An arginine on a helix of the target, a YdhG-like domain-containing protein, sits at the middle of this site, flanked by glutamates and small hydrophobic patches. The binder is a nanobody. Every structure and binding outcome here is computed, not measured.

Target sequence: MANGATADDKSPSRLIDERIRALGDWRGEMLGRLRALILEADPDMVEEWKWRGVPVWYHDGMVCTGETYKTAVKMTFAKGAALDDPAGLFNASLDGNTRRAIDFHEGDAIDEPALKALVRAAVALNGKKGGKNG

Starting nanobody: ELQLVESGGGLVQAGGSLTVSCAASGFTIKYYTTGWSRQAPGKERELVAGIGFFGETFYADTVKGRFTISRDNAKNTLYLQMNSLKPEDTAMYYCARLRFNRGGGYVPDYWGQGTQVTVSG

Folding the sequences together gives this model.
Amino acid sequence: MANGATADDKSPSRLIDERIRALGDWRGEMLGRLRALILEADPDMVEEWKWRGVPVWYHDGMVCTGETYKTAVKMTFAKGAALDDPAGLFNASLDGNTRRAIDFHEGDAIDEPALKALVRAAVALNGKKGGKNG
Amino acid sequence: ELQLVESGGGLVQAGGSLTVSCAASGFTIKYYTTGWSRQAPGKERELVAGIGFFGETFYADTVKGRFTISRDNAKNTLYLQMNSLKPEDTAMYYCARLRFNRGGGYVPDYWGQGTQVTVSG
Repeated sequence: MANGATADDKSPSRLIDERIRALGDWRGEMLGRLRALILEADPDMVEEWKWRGVPVWYHDGMVCTGETYKTAVKMTFAKGAALDDPAGLFNASLDGNTRRAIDFHEGDAIDEPALKALVRAAVALNGKKGGKNG
Repeated sequence: ELQLVESGGGLVQAGGSLTVSCAASGFTIKYYTTGWSRQAPGKERELVAGIGFFGETFYADTVKGRFTISRDNAKNTLYLQMNSLKPEDTAMYYCARLRFNRGGGYVPDYWGQGTQVTVSG
């Protein structure tokens, strides 16, 4: 017997899997690759699904989000304004008080070492003064 | 460091079968499109098979129906089963991680050192 009373909420990771599949185009490929790099940069990263449809990555606080738009996949760093960006990856949300973002477009190559370094720097920033247990 | 290490190549008679494998390290293959390219003596490198993020497969027309790509995500390993081999399948076979190219299609962004497949006949 299958009924709605036994249907549980899917895990955030499963929801991210389904978003990537449902996109069905270059945006799914890009989101999947960004996710892979995030998880490879930090094995302790926690995946979440927020605001009814946004992939979010946490380690000692929010690190980044991965949103898809008609012509872009946007990776937003929650504390990006406080990060050094020596490779110049940020190209969106540049006038924000706290956030910085990278808009990826069809055909863009990802500077994978630089992106992983940026993710690790964001995790390290969360650990300073604010990285208490809890 | 990213590594792709191919193995399983060898000499096989025409009409025979061979499976080559590729152990990946430094990245998690289930999150990427991966595949096999080959280069015969004096020829351009040719992408012959790929497997995408969700397990969807694609093949070059020259191998369709004879080659099967698969992967084992738990072992982080990619496979190419080659059946009904012909002398023209003789080539160095390279495992590759693939990226989506502008304008469509896939190109390697990392590849291994290759494994030789020789089909006599």

That arginine is target R33. In the starting model it forms a salt bridge with binder D109 and hydrogen-bonds to the backbone of binder L98, both in CDR3. From the same loop, R97 pairs with target E112 and F100 rests on target W26 and E29. CDR1 follows the target helix from E29 to E40, while F53 and F54 in CDR2 cover target I20.

Round 1. Note: Y32→W in CDR1 is expected to strengthen the complex. The tyrosine lies against target R33 and A36 and hydrogen-bonds to E40. Tryptophan keeps these interactions and also presses against L37 and E40, so its larger ring probably covers the helix better. The pose shifts as well. Binder Y31 reaches target E40, F53 meets target R35 and R102 pairs with target E106, while T33 loses its hydrogen bond to target E29 and both CDR2 phenylalanines leave target I20. W32 is carried forward.

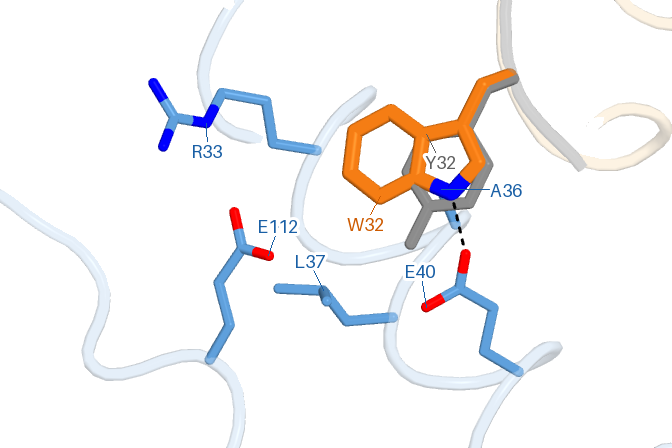
Y32→W with the old binder laid onto the new pose, showing the old side chain in gray, the new in orange, and target R33, A36, L37, E40 and E112 in blue. Here and below, any dashes link polar atoms that lie close in one sampled model; only those that persist from model to model count as bonds in the text.

Round 2. For this binder, F100→L in CDR3 is predicted to help binding. In the shifted pose the phenylalanine touches target R21. Leucine instead sits against target W26 and E29, and its backbone hydrogen-bonds to E29. Binder F53 and F54 return to target I20, F53 trades target R35 for G32, and R102 gives up its salt bridge. The smaller hydrophobic side chain may let the loop settle closer to the helix. L100 is kept.

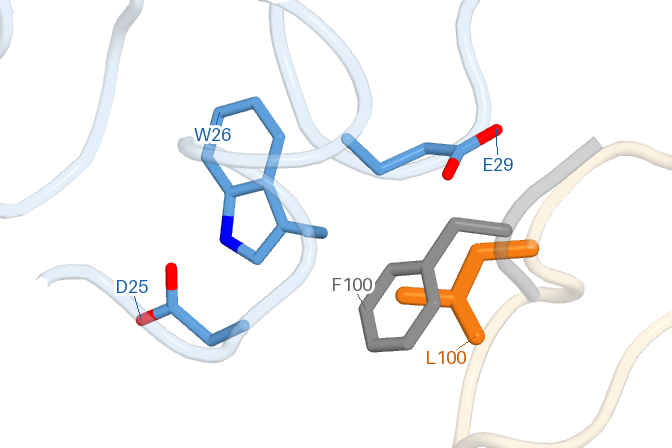
F100→L near target D25, W26 and E29, with the old binder laid onto the new pose.

Round 3. Introducing R99→D in CDR3 is predicted to lower binding sharply. The arginine only grazes target E29 and R33, yet the aspartate variant cannot be placed reliably on the target. Reversing the charge beside E29 plausibly introduces repulsion. R99 stays.

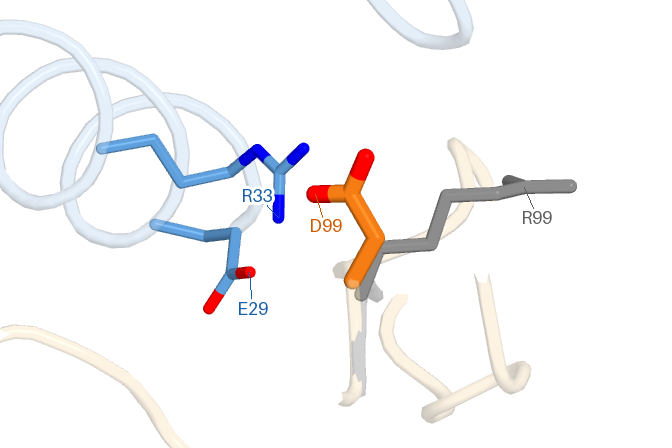
R99→D overlaid on the earlier pose, beside target E29 and R33.

Round 4. Variant L100→V has a much lower computed affinity than the best design so far. Leucine contacts target W26 and E29, whereas valine yields no dependable complex. Valine is shorter and branches next to the backbone, so it may fall short of this patch or distort the loop. L100 stays.

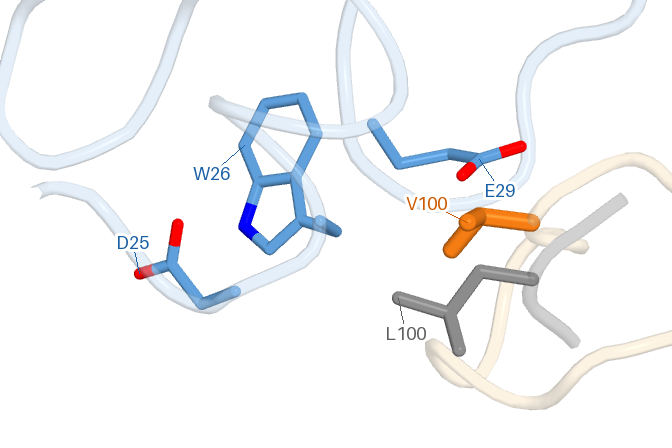
L100→V overlaid on the earlier pose, near target D25, W26 and E29.

Round 5. F53→K in CDR2 vs. the best design so far: predicted to be far weaker. The phenylalanine lies across target I20, E29 and G32, and with lysine the binding mode becomes uncertain. Although E29 offers an opposite charge, burying a lysine near I20 and G32 probably costs too much. The mutation is dropped.

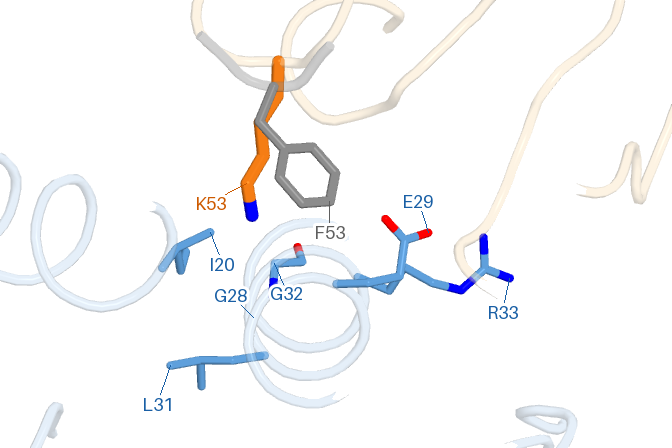
F53→K overlaid on the earlier pose, among target residues including I20, E29 and G32.

Round 6. Note: T33→H in CDR1 is expected to weaken the complex severely. Threonine makes only glancing contact with target E29, and the histidine variant has no trustworthy placement. One reading is that there is too little room here for a ring. T33 is retained.

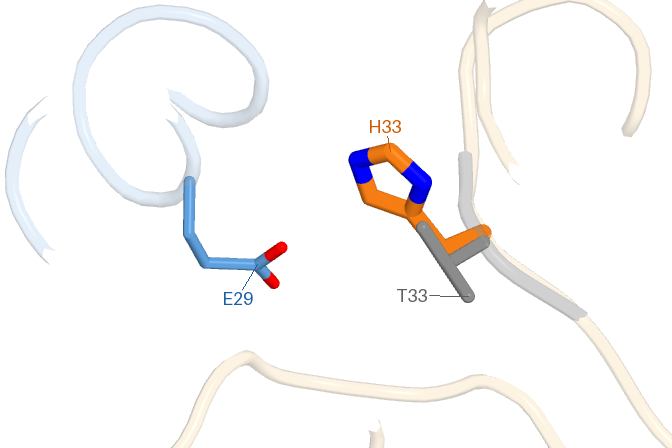
T33→H overlaid on the earlier pose, next to target E29.

Round 7. For this binder, R99→H hinders modelled binding. Histidine skims target E29 and R33 just as arginine does, though binder F53 loses contact with target G32. The local contacts do not explain the drop, but a mostly neutral histidine may forfeit a longer-range attraction to E29. R99 stays.

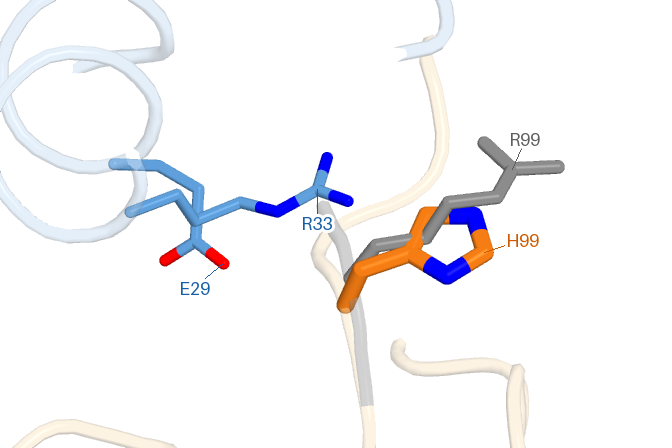
R99→H beside target E29 and R33.

Round 8. Introducing L100→K is expected to lower binding greatly. Leucine's fit against target W26 and E29 gives way to a complex too uncertain to interpret. The nearby acids do not appear to compensate for replacing a compact hydrophobic group with a long, charged one. The mutation is set aside.

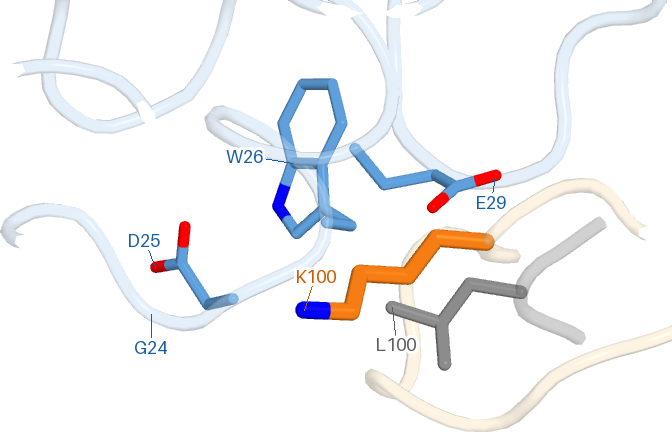
L100→K overlaid on the earlier pose, near target G24, D25, W26 and E29.

Round 9. Variant T33→S has decreased predicted affinity relative to the best design so far. Both side chains just brush target E29, and the losses appear elsewhere: binder Y31 and W32 no longer lean on target E40, and F54 leaves target D17. Threonine's methyl group may help hold the neighboring residues in position. T33 stays.

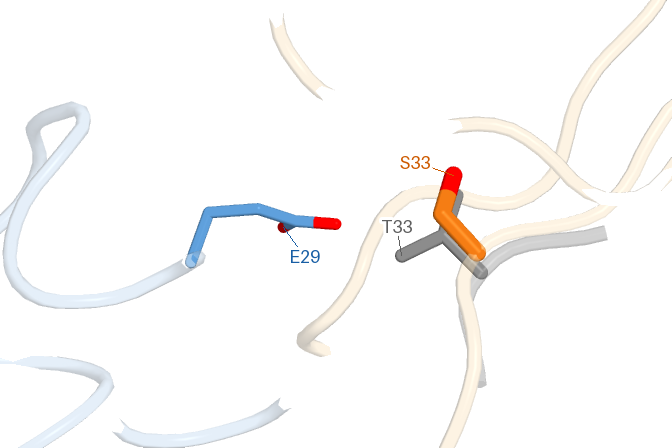
T33→S next to target E29.

Round 10. R97→I in CDR3 vs. the best design so far: much weaker in the prediction. Arginine forms a salt bridge with target E112, despite lying near the positive charge of target R33. Isoleucine can do neither, and no reliable pose emerges. The bridge seems to be worth more than relief from the repulsion, so R97 remains a useful residue, and it is retained.

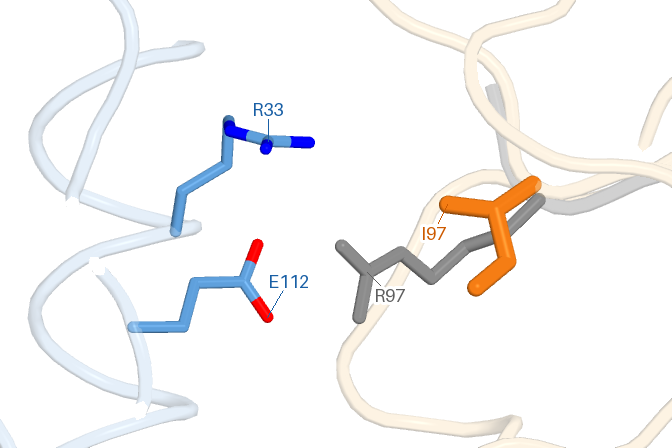
R97→I overlaid on the earlier pose, with target R33 and E112.

Round 11. Note: L98→Y in CDR3 is expected to weaken the complex greatly. Leucine now has only marginal contact with target E29 and R33, and the tyrosine variant cannot be positioned with confidence. Such light contacts do not account for the loss, though a bulky ring could disturb the loop's shape. L98 stays.

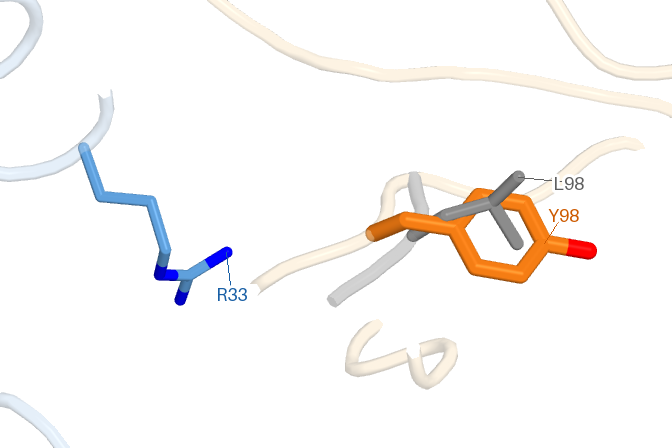
L98→Y overlaid on the earlier pose, beside target R33.

Round 12. For this binder, F54→Y in CDR2 is predicted to hinder binding. Phenylalanine rests on target D17, I20 and R21. Tyrosine moves onto target R14 and D17, hydrogen-bonding to R35 and to the backbone of S13 and R14. Binder E56 gains a salt bridge with target R21, but F53 leaves target I20 and G32 for R35, and R102 loses its hydrogen bond to the backbone of target E106. The new polar contacts apparently fail to repay the lost hydrophobic cover. F54 stays.

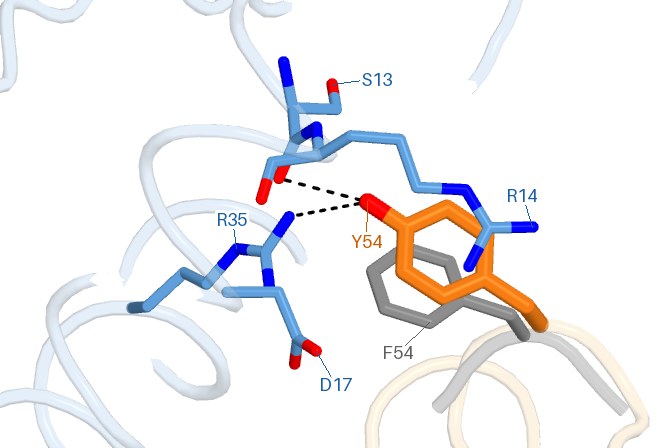
F54→Y with target S13, R14, D17 and R35, the old binder laid onto the new pose.

Round 13. Introducing F54→M is predicted to leave binding about the same. Methionine keeps the contacts with target D17 and R21 but not I20, and binder F53 slips off target G32. A flexible nonpolar side chain seems able to stand in for the ring. With no clear gain, F54 is retained.

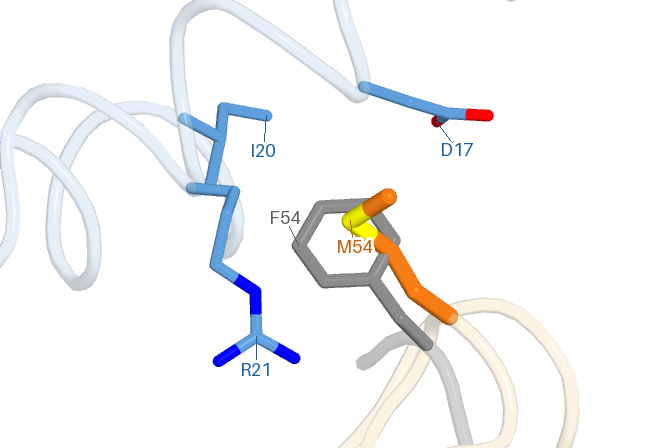
F54→M beside target D17, I20 and R21.

Round 14. Variant F53→M has increased computed affinity relative to the best design so far. Phenylalanine touches target I20, E29 and G32, while methionine keeps only G32, so the contacts alone do not explain the gain. Glycine leaves a shallow spot on a helix, and a pliable hydrophobic chain may fit there with less strain. M53 is carried forward.

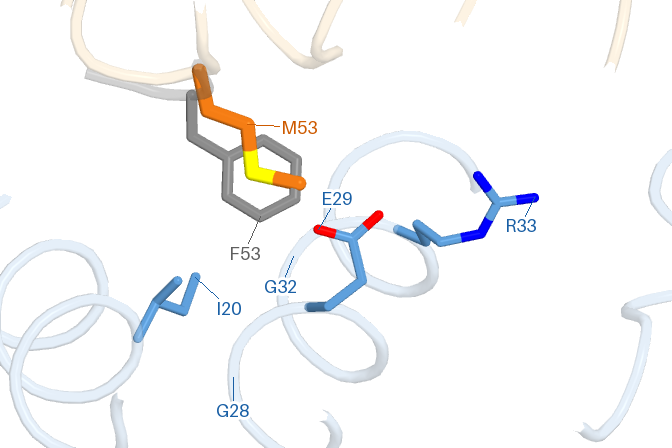
F53→M among target I20, G28, E29, G32 and R33.

Round 15. Y31→F in CDR1 vs. the best design so far: predicted to be roughly equivalent. Either ring lies against target A36, L39 and E40, which suggests that the ring does the work and the hydroxyl adds little. Y31 stays.

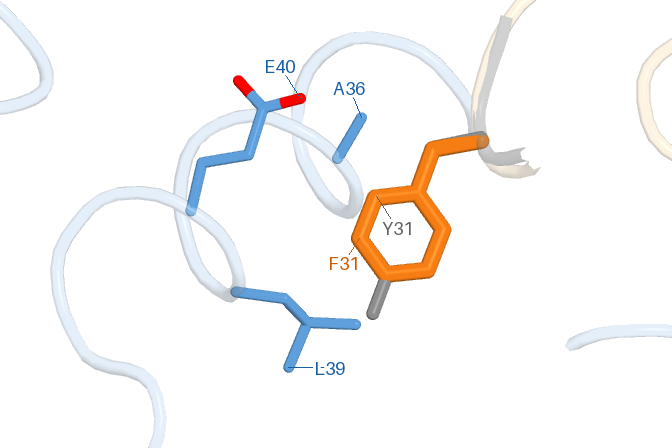
Y31→F beside target A36, L39 and E40.

Round 16. Note: R99→N is expected to weaken the complex. Asparagine makes a hydrogen bond to target R33, which arginine merely brushes, but the backbone of binder L100 loses its bond to target E29. As with aspartate and histidine, removing the positive charge or unsettling the loop may be the cost. R99 is retained.

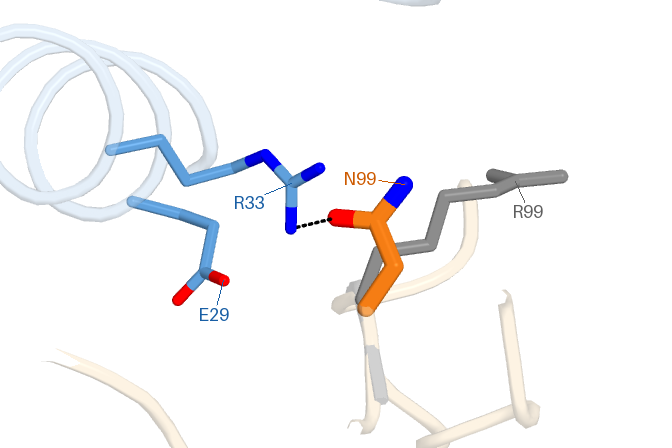
R99→N beside target E29 and R33.

Round 17. For this binder, L100→E is predicted to hinder binding badly. Leucine sits against target E29 and bonds to it through the backbone, while the glutamate variant finds no credible pose. Placing an acid beside target E29 and D25 is likely repulsive. L100 stays.

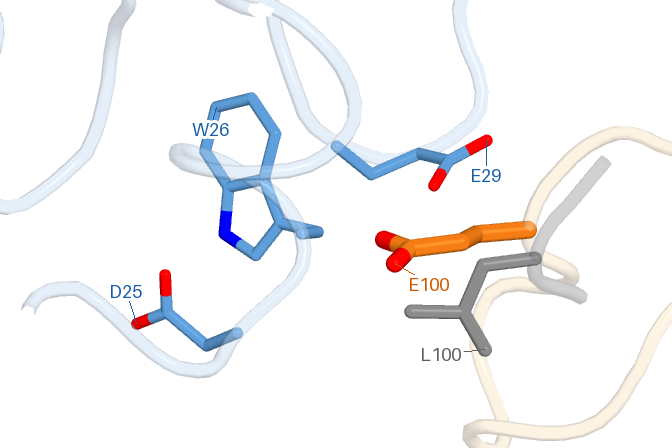
L100→E overlaid on the earlier pose, near target D25, W26 and E29.

Round 18. Introducing D109→W in CDR3 is expected to lower binding steeply. Aspartate's salt bridge with target R33 disappears, and tryptophan hardly reaches target E112. Binder L100 also loses its backbone bond to target E29. The close like charges are gone (binder D109 with target E112, binder R97 with target R33), but this apparently does not make up for the lost bonds. D109 is retained.

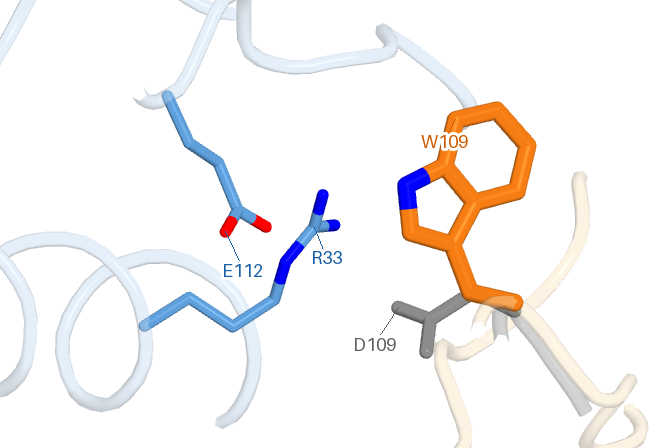
D109→W with target R33 and E112.

The best design overall carries Y32→W, F53→M and F100→L. It is predicted to bind far better than the starting nanobody, and its interface is modelled with confidence.

Final sequence: ELQLVESGGGLVQAGGSLTVSCAASGFTIKYWTTGWSRQAPGKERELVAGIGMFGETFYADTVKGRFTISRDNAKNTLYLQMNSLKPEDTAMYYCARLRLNRGGGYVPDYWGQGTQVTVSG

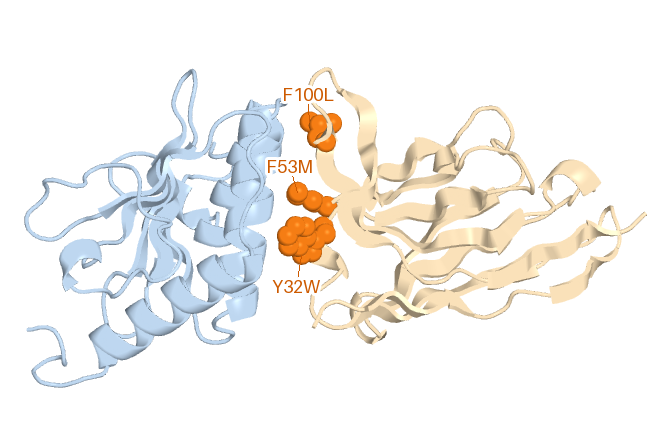
The whole final complex, with the target pale blue, the binder pale orange, and the changed side chains W32, M53 and L100 as orange spheres.

The predictions favor a binder that combines nonpolar cover of the target's helices with matched charges around target R33. In CDR1 they favor aromatic rings: tryptophan at 32, spanning target R33, A36, L37 and E40, and tyrosine or phenylalanine at 31. Binder T28 adds a backbone hydrogen bond to target E40, and threonine suits position 33 better than serine or histidine. In CDR2 they favor hydrophobic side chains, with methionine at 53 over target G32 and phenylalanine or methionine at 54 against target D17 and R21.

In CDR3 they favor aspartate at 109 for target R33, arginine at 97 for target E112, and leucine at 100 against target E29, while binder R102 reaches the backbone of target E106. Binder L98 and R99 are best kept despite their light contacts. The changes to avoid are breaking either salt bridge, putting lysine at 53 or tyrosine at 54, and giving position 100 a charge of either sign or a shorter side chain such as valine.